A minibinder against a GNAT family N-acetyltransferase

The binder covered a surface of helices, strands and loops on a GNAT family N-acetyltransferase from a Paracoccaceae bacterium, where acidic side chains lay among aromatic and other nonpolar ones. Nothing was measured in a laboratory: the structures were computed, and every effect was judged by a predicted score.

Target sequence: MTNPDSSLMLKQATLYDQDKIYRWLACSDATPEMLGPPTFPDAPVPTYEEFCDDYNDEAFLDHGDFRLFLIVVDQEEIGAVSYFIRDQVAELDLWIASKHNWNKGYGSSALITAIGKLKREEKVDILIIRPSARNKRAVASYQKAGFEHYNPDKHDIPQWCLTENLDYEDAVVLVQFVNDPIL

Starting binder sequence: MKFSYEFLTDSSKLTSAERYELKKVQRELRKKYKAKGLSYYEVEDENGEMRRFPQQPSRFSFI

Modelled complex:
């Protein structure tokens, strides 16, 4: 396993993938380590109905402000990555479905690939991802993909990035700027 | 309602119980506006003005 970037690609998710993505979230060996007790009692596993209400037919469109992709490595679908665009900010989200695919750089590689796609296809200035600080593995993976903790002394970002729809009491805001300004 | 607007604009200070109630309110608002074919929902702020919020799917929350 030397360069997952060269074998990793993103495939547009379609509504036929809805059930599979739910099973990755709710029914994999990763599920108890990422959702629900003991580590995340405040982030319960969604019911199928809750998931499908959020990830309805509009979530699987190949255009618009929300995009969802399957992560494919050597023809195996290993997870999902998404982005949502608001105010020229893209908020990314990521799930690697099975623990045997962890610690191979696939999370960082999927984010780097999605960011490349964003830069080519979308008008965004700022990238964010907002995990729980409890999830050290995720934070480290995101930093490897070029995210850093938001520092208000260096840049401003829209207020909603800091305050709206935070999933966790200990959420952190990790940022990346698409075009670094000249100092 | 004004209570809901403040929680929608700043969820950083919510208790677990308030966060749960906010999610319930958001779900009902999203269902109502989606049934109308709208890509947003609206909530009245403390001044009586309607403010729009996008209909974003919930995050997976993790790797």
């Amino acid at each position: 396993m030397t360069n997952p970037d060269s074998s990793l690609m993103l495939k547009q998710a379609t509504l036929y993938d809805q059930d599979k993505i739910y099973r990755w979230l709710a029914c994999s060996d990763a599920t108890p380590e990422m959702l629900g007790p003991p580590t995340f009692p405040d982030a319960p596993v969604p019911t199928y109905e809750e998931f499908c209400d959020d990830y309805n037919d509009e979530a699987f469109l190949d255009h618009g402000d929300f995009r969802l992709f399957l992560i494919v490595v050597d023809q195996e679908e290993i997870g999902a990555v998404s982005y949502f665009i608001r105010d020229q900010v893209a908020e990314l989200d990521l799930w690697i479905a099975s623990k045997h695919n962890w610690n191979k750089g696939y999370g960082s590689s999927a984010l780097i690939t999605a960011i490349g796609k964003l830069k080519r296809e979308e008008k965004v200035d700022i990238l964010i991802i907002r995990p729980s600080a409890r999830n050290k593995r995720a934070v480290a993976s995101y930093q490897k993909a070029g995210f850093e903790h938001y520092n208000p002394d260096k840049h401003d970002i829209p207020q909603w990035c800091l305050t709206e729809n935070l999933d966790y009491e200990d959420a952190v805001v990790l940022v990346q700027f698409v075009n670094d300004p000249i100092l | 309602m004004k209570f809901s607007y403040e929680f929608l604009t700043d969820s950083s200070k919510l208790t677990s119980a308030e966060r749960y109630e906010l999610k319930k309110v958001q779900r009902e608002l999203r269902k109502k506006y989606k049934a109308k074919g709208l890509s947003y929902y609206e909530v009245e702020d403390e001044n009586g003005e309607m403010r729009r919020f996008p209909q974003q799917p919930s995050r997976f929350s993790f790797i």

The 63-residue binder met the target with its first two helices, the loop between them, a strand and its C-terminal tail. Each step made one or two replacements in the reference, the best design up to that point, which was initially the starting binder.

Step 1 tried D10L in the loop after the first helix, where the aspartate rested against target T163. The score was essentially unchanged, and the reference stayed. Leucine leaned on target L166 instead, while binder T9 and S11 lost hydrogen bonds to T163, so the new nonpolar contact may have been an even trade.

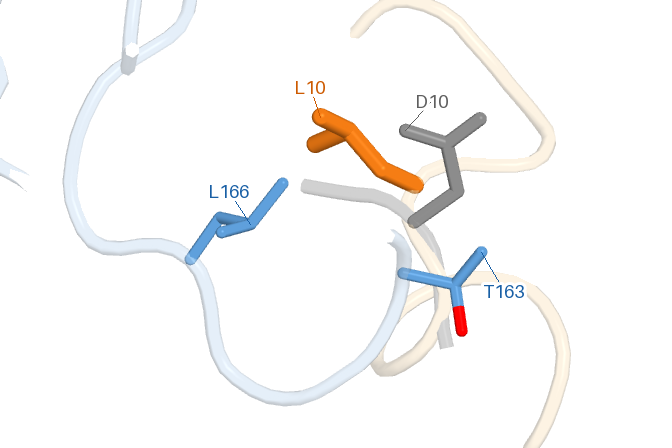
D10L beside target T163 and L166, with the old binder laid onto the new pose, the old side chain gray, the new one orange and target residues blue. These views use one predicted model apiece and draw its polar contacts as dashes; the text follows the consensus of the predictions, so the two can differ.

Step 2 combined L8E, at a first-helix residue that grazed target E164, with F62M, at a tail residue lying against target M34 and W95. The result was a predicted loss. E8 found no lasting partner, and M62 only brushed target M34, L94 and Y142. Either an acid near E164 or the missing aromatic ring could have been responsible.

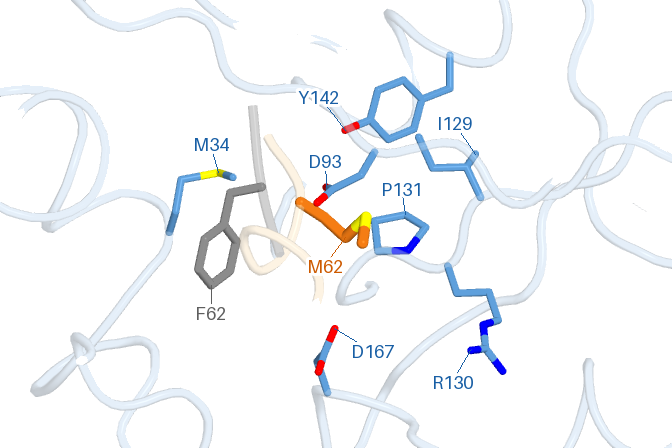
F62M with target M34, Y142 and surrounding residues.

Step 3 paired S12T with S58Q. Loop residue S12 scarcely reached target T163 and L166, while tail residue S58 hydrogen-bonded to target D54 and, through its backbone, to Y55. The pair was predicted to strengthen binding and became the reference. T12 settled against T163 and L166, plausibly helped by its extra methyl group, and the Q58 backbone bonded to both D54 and Y55. Neither replacement could be credited alone.

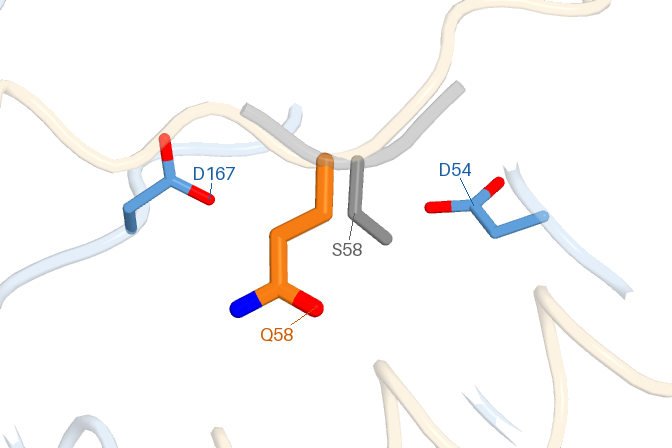
S58Q with target D54 and D167.

In step 4, T9H altered a first-helix residue whose backbone bonded to target T163, and Q56K altered a tail residue that lay on target F84 and hydrogen-bonded to E91. This design was far inferior by the score. H9 kept the backbone bond. K56 formed a salt bridge with E91 but brought positive charge near target R130, and binder R59 and F60 each lost a hydrogen bond. Repulsion may have unsettled the tail, although a cost from H9 could not be excluded.

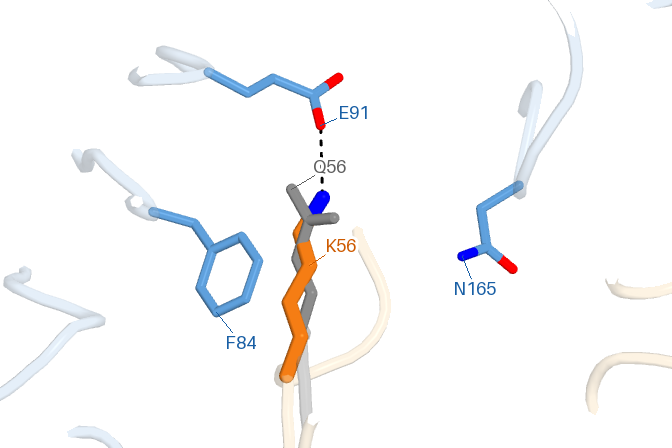
Q56K with target F84, E91 and N165.

Step 5 made Q26H in the second helix, where the glutamine by then only skimmed target N165. Binding was predicted to weaken. Histidine made the same marginal contact, and binder T12 and K34 lost contacts elsewhere, but no clear local cause emerged.

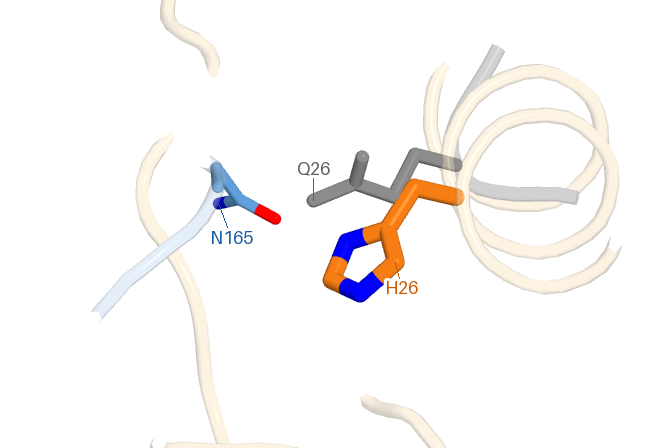
Q26H with target N165.

Step 6 introduced Q58A at the tail residue whose backbone bonded to target D54 and Y55. A predicted loss followed. Alanine merely rested against D54, and binder Q56 lost its bond to target E91. Since alanine has the same backbone groups, the glutamine side chain had probably helped to position this stretch of tail.

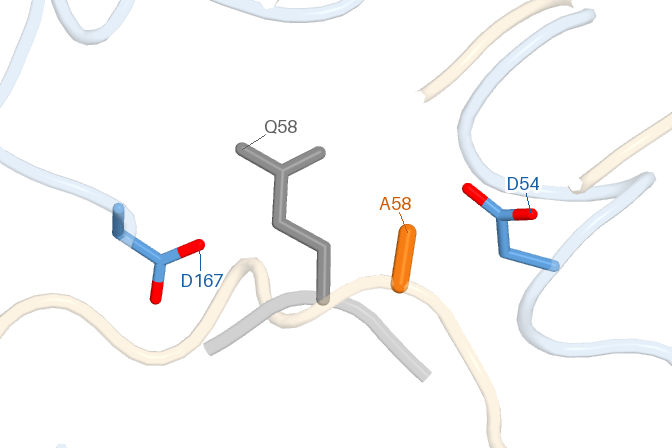
Q58A with target D54 and D167.

Step 7 joined T9K, at the residue bonded to target T163, with P57F, at a tail proline seated against target Y55 and F66. The variant was inferior by the score. K9 added a salt bridge to target E164, while F57 left Y55 and lay against E58, A59 and F66. Binder F60 and S61 lost backbone bonds, suggesting that the tail had shifted without its rigid proline.

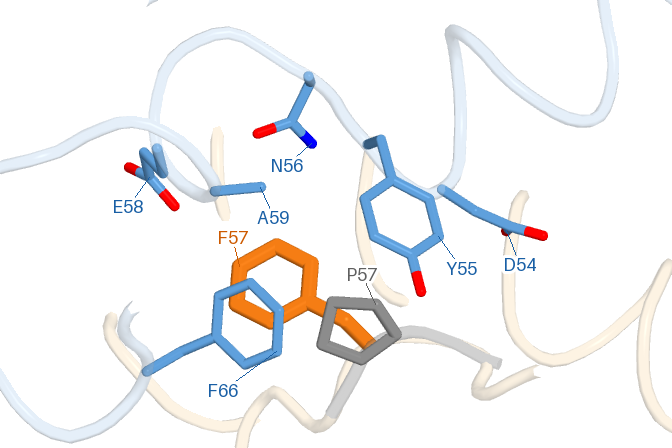
P57F with target Y55, E58, A59, F66 and nearby residues.

Step 8 tested L14K and R59L. Loop residue L14 hardly met target E169. Tail residue R59 lay against target E91, D93 and D167, formed salt bridges with E91 and D167, and bonded to the N165 backbone, despite the like charge of R130 nearby. Together the replacements were predicted to weaken binding. K14 had no stable contact, and L59 turned toward target F51, D54 and Y55. Leaving the acidic cluster without a partner was a likely cost.

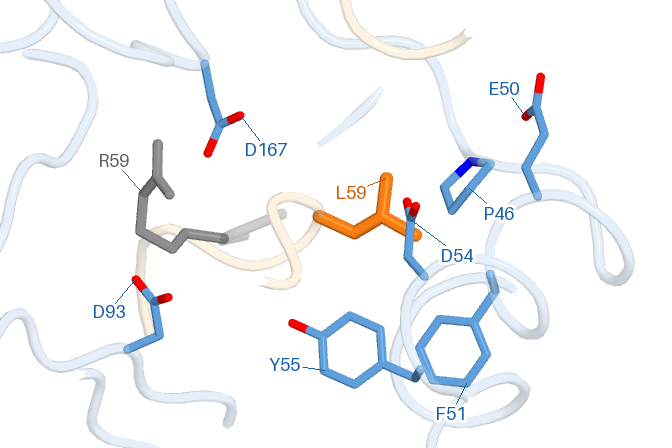
R59L with target F51, D54, Y55, D93, D167 and nearby residues.

Step 9 placed leucine at two sites, with Q26L near target N165 and P57L against target Y55 and F66. The outcome was a predicted loss. L26 made no consistent contact, and L57 exchanged the aromatic pair for target D54. As in step 7, proline's shape may have been missed, but neither step changed it alone.

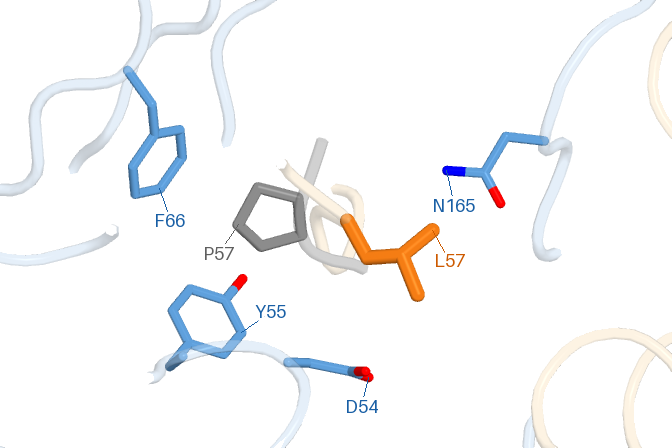
P57L with target D54, Y55, F66 and N165.

Step 10 made R59Q by itself, at the arginine bridging target E91 and D167. This design was inferior to the reference by the score. Glutamine still touched E91 but made neither the salt bridges nor the bond to N165. Polarity alone was evidently insufficient where arginine had offered reach and positive charge.

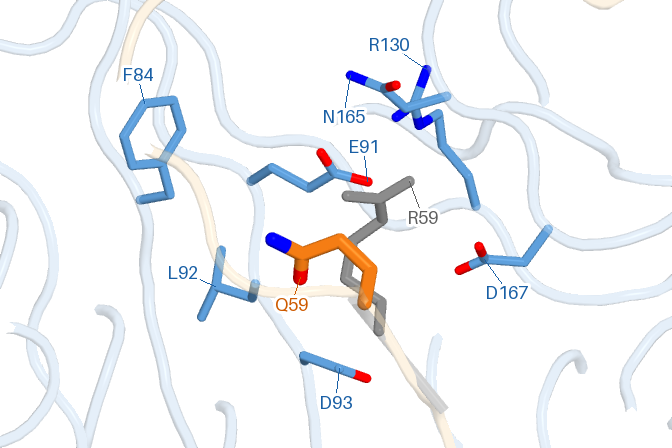
R59Q with target E91, D93, R130, N165, D167 and nearby residues.

Step 11 combined R59G, at the same arginine, with F60Y. The phenylalanine nestled among target L25, P46, Y55 and W95, with backbone bonds to D93 and Y168. The model predicted weaker binding. G59 made only fleeting contacts, and Y60 lost W95 and the backbone bonds while gaining F51 and a hydrogen bond to D54. Removal of the arginine offered a sufficient explanation, though tyrosine's share was unresolved.

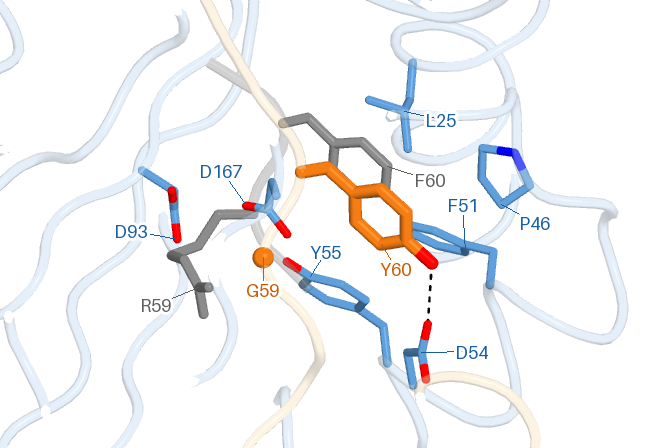
R59G and F60Y with target L25, P46, F51, D54, Y55, D93 and D167.

Step 12 tried K34R in the second helix, where the lysine touched and hydrogen-bonded to target N56. It brought a predicted gain and was carried forward as the reference. Arginine lay against target E58 and formed a salt bridge with it. Its longer side chain and broad charged group probably reached this acidic edge more readily.

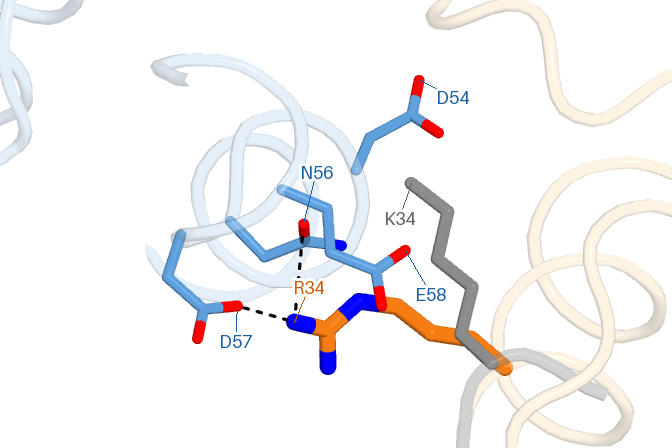
K34R with target D54, N56, D57 and E58.

Step 13 brought together L14K, marginally in contact with target E169, and F62M. In this reference, F62 was enclosed by target L25, S28, A30, T31, M34, L35, W95 and A97, with backbone bonds to L94 and I96. The score marked the variant as inferior. K14 again lacked a partner, while M62 kept L25, M34, L35 and W95 but lost the other pocket walls and the I96 bond. Methionine seemed to fill the pocket less completely, although it was never tested alone.

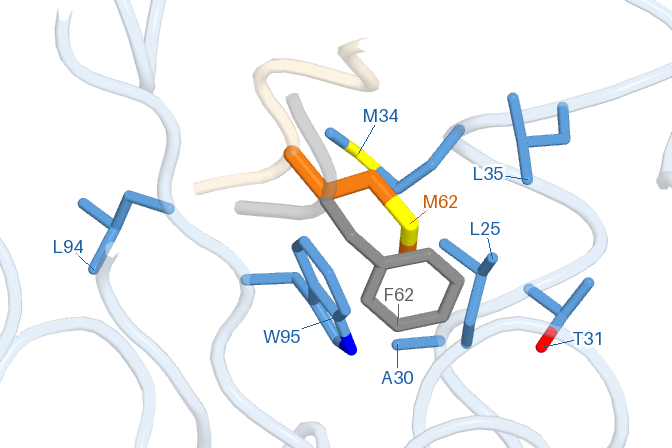
F62M with target L25, A30, T31, M34, L35, L94 and W95.

Step 14 paired K31H, at a second-helix lysine salt-bridged to target D53, with F60Y, in the pocket of target L25, P46, F51, Y55 and W95. No real change was predicted, so the reference stood. H31 all but let go of D53, whereas Y60 preserved the pocket contacts and backbone bonds. Unless the effects cancelled, the salt bridge was dispensable and the pocket tolerated a hydroxyl group, which pointed to R59G as the problem in step 11.

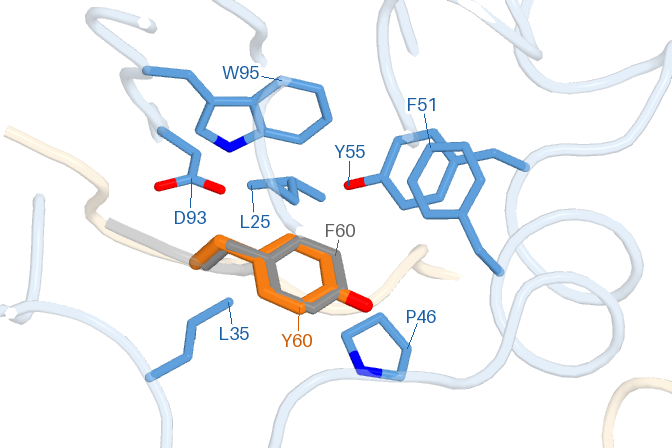
F60Y with target L25, P46, F51, Y55, W95 and nearby residues.

Step 15 made Q56F, at the glutamine that lay on target F84 and bonded to E91. The predicted loss was large. Phenylalanine contacted target F66 and F84 but could not hydrogen-bond to E91. Taken with step 4, this suggested that the site suited a neutral polar side chain better than an aromatic or charged one.

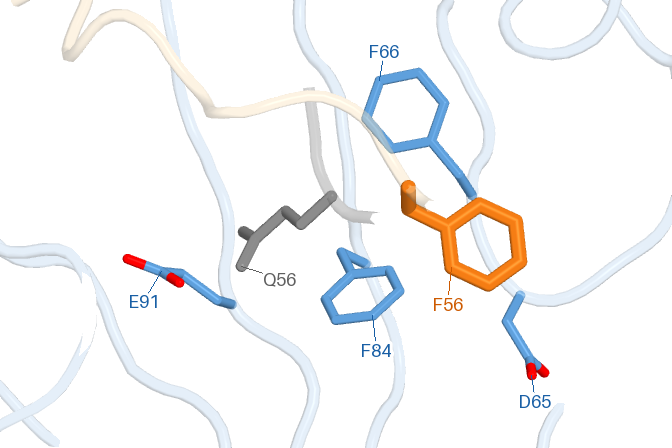
Q56F with target D65, F66, F84 and E91.

Step 16 combined L8I with R19L. L8 lightly touched target E164 and N165, while R19, in the second helix, lay against target D42, D167 and Y168 and bonded to the L166 backbone. The design was superior by the score and became the reference. I8 made a backbone-to-backbone bond with N165, L19 rested against D42, Y168 and E169, and binder S16 gained a bond to D42. The more compact leucine may have let the helix settle, but the two contributions were not separated.

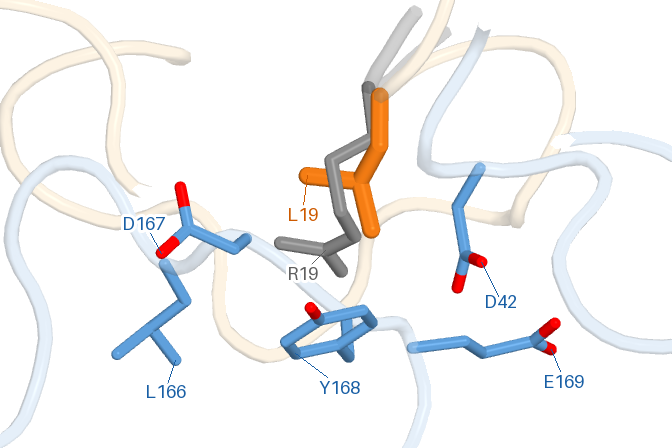
R19L with target D42, L166, D167, Y168 and E169.

Step 17 tested R30K at a second-helix arginine salt-bridged to target D54. The score stayed about level, and the reference was retained. Lysine made the same bridge, so either positive side chain appeared to serve.

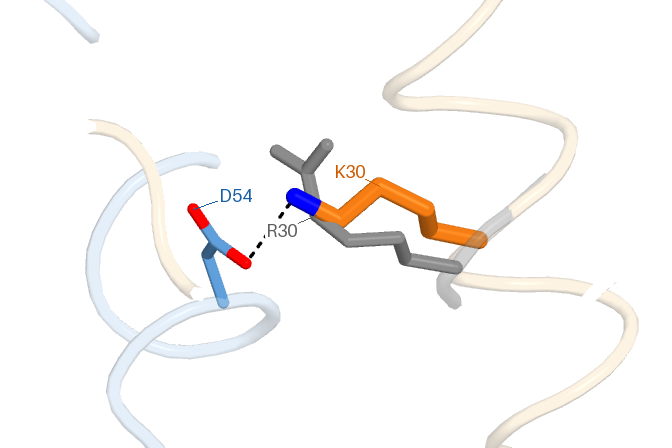
R30K with target D54.

The best design overall came from step 16 and carried L8I, S12T, R19L, K34R and S58Q. It was far superior to the start by the score, and its interface was predicted with confidence.

Final binder sequence: MKFSYEFITDSTKLTSAELYELKKVQRELRKKYRAKGLSYYEVEDENGEMRRFPQQPQRFSFI

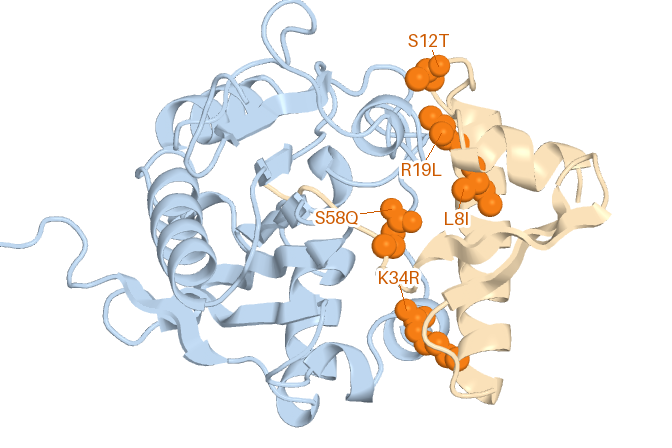
The final complex, with the target pale blue, the binder pale orange and side chains that differ from the start shown as orange spheres.

The predictions favored a tail held closely along the target. At its start they preferred Q56 between target F84 and E91, P57 against Y55 and F66, and glutamine over alanine at 58, whose side chain bonded to D167 in the final model. Farther along they favored arginine at 59 for target E91 and D167, phenylalanine or tyrosine at 60 near Y55 and W95, and phenylalanine at 62 in the pocket around M34. Binder I63, never varied, lay against target L94, I96, A138 and Y142.

Outside the tail, the favored design used I8 through T12 to hold target T163 to L166, largely by backbone bonds, and placed leucine at 19 against Y168. Positive side chains on the second helix faced the target's acids, with arginine preferred at 34, where it finally paired with D54, and either arginine or lysine accepted at 30. The predictions argued against an aromatic residue at 56, alanine at 58, histidine at 26 and any loss of R59. With less certainty, because those replacements came in pairs, they also disfavored lysine at 56, methionine at 62 and bulkier residues in place of P57.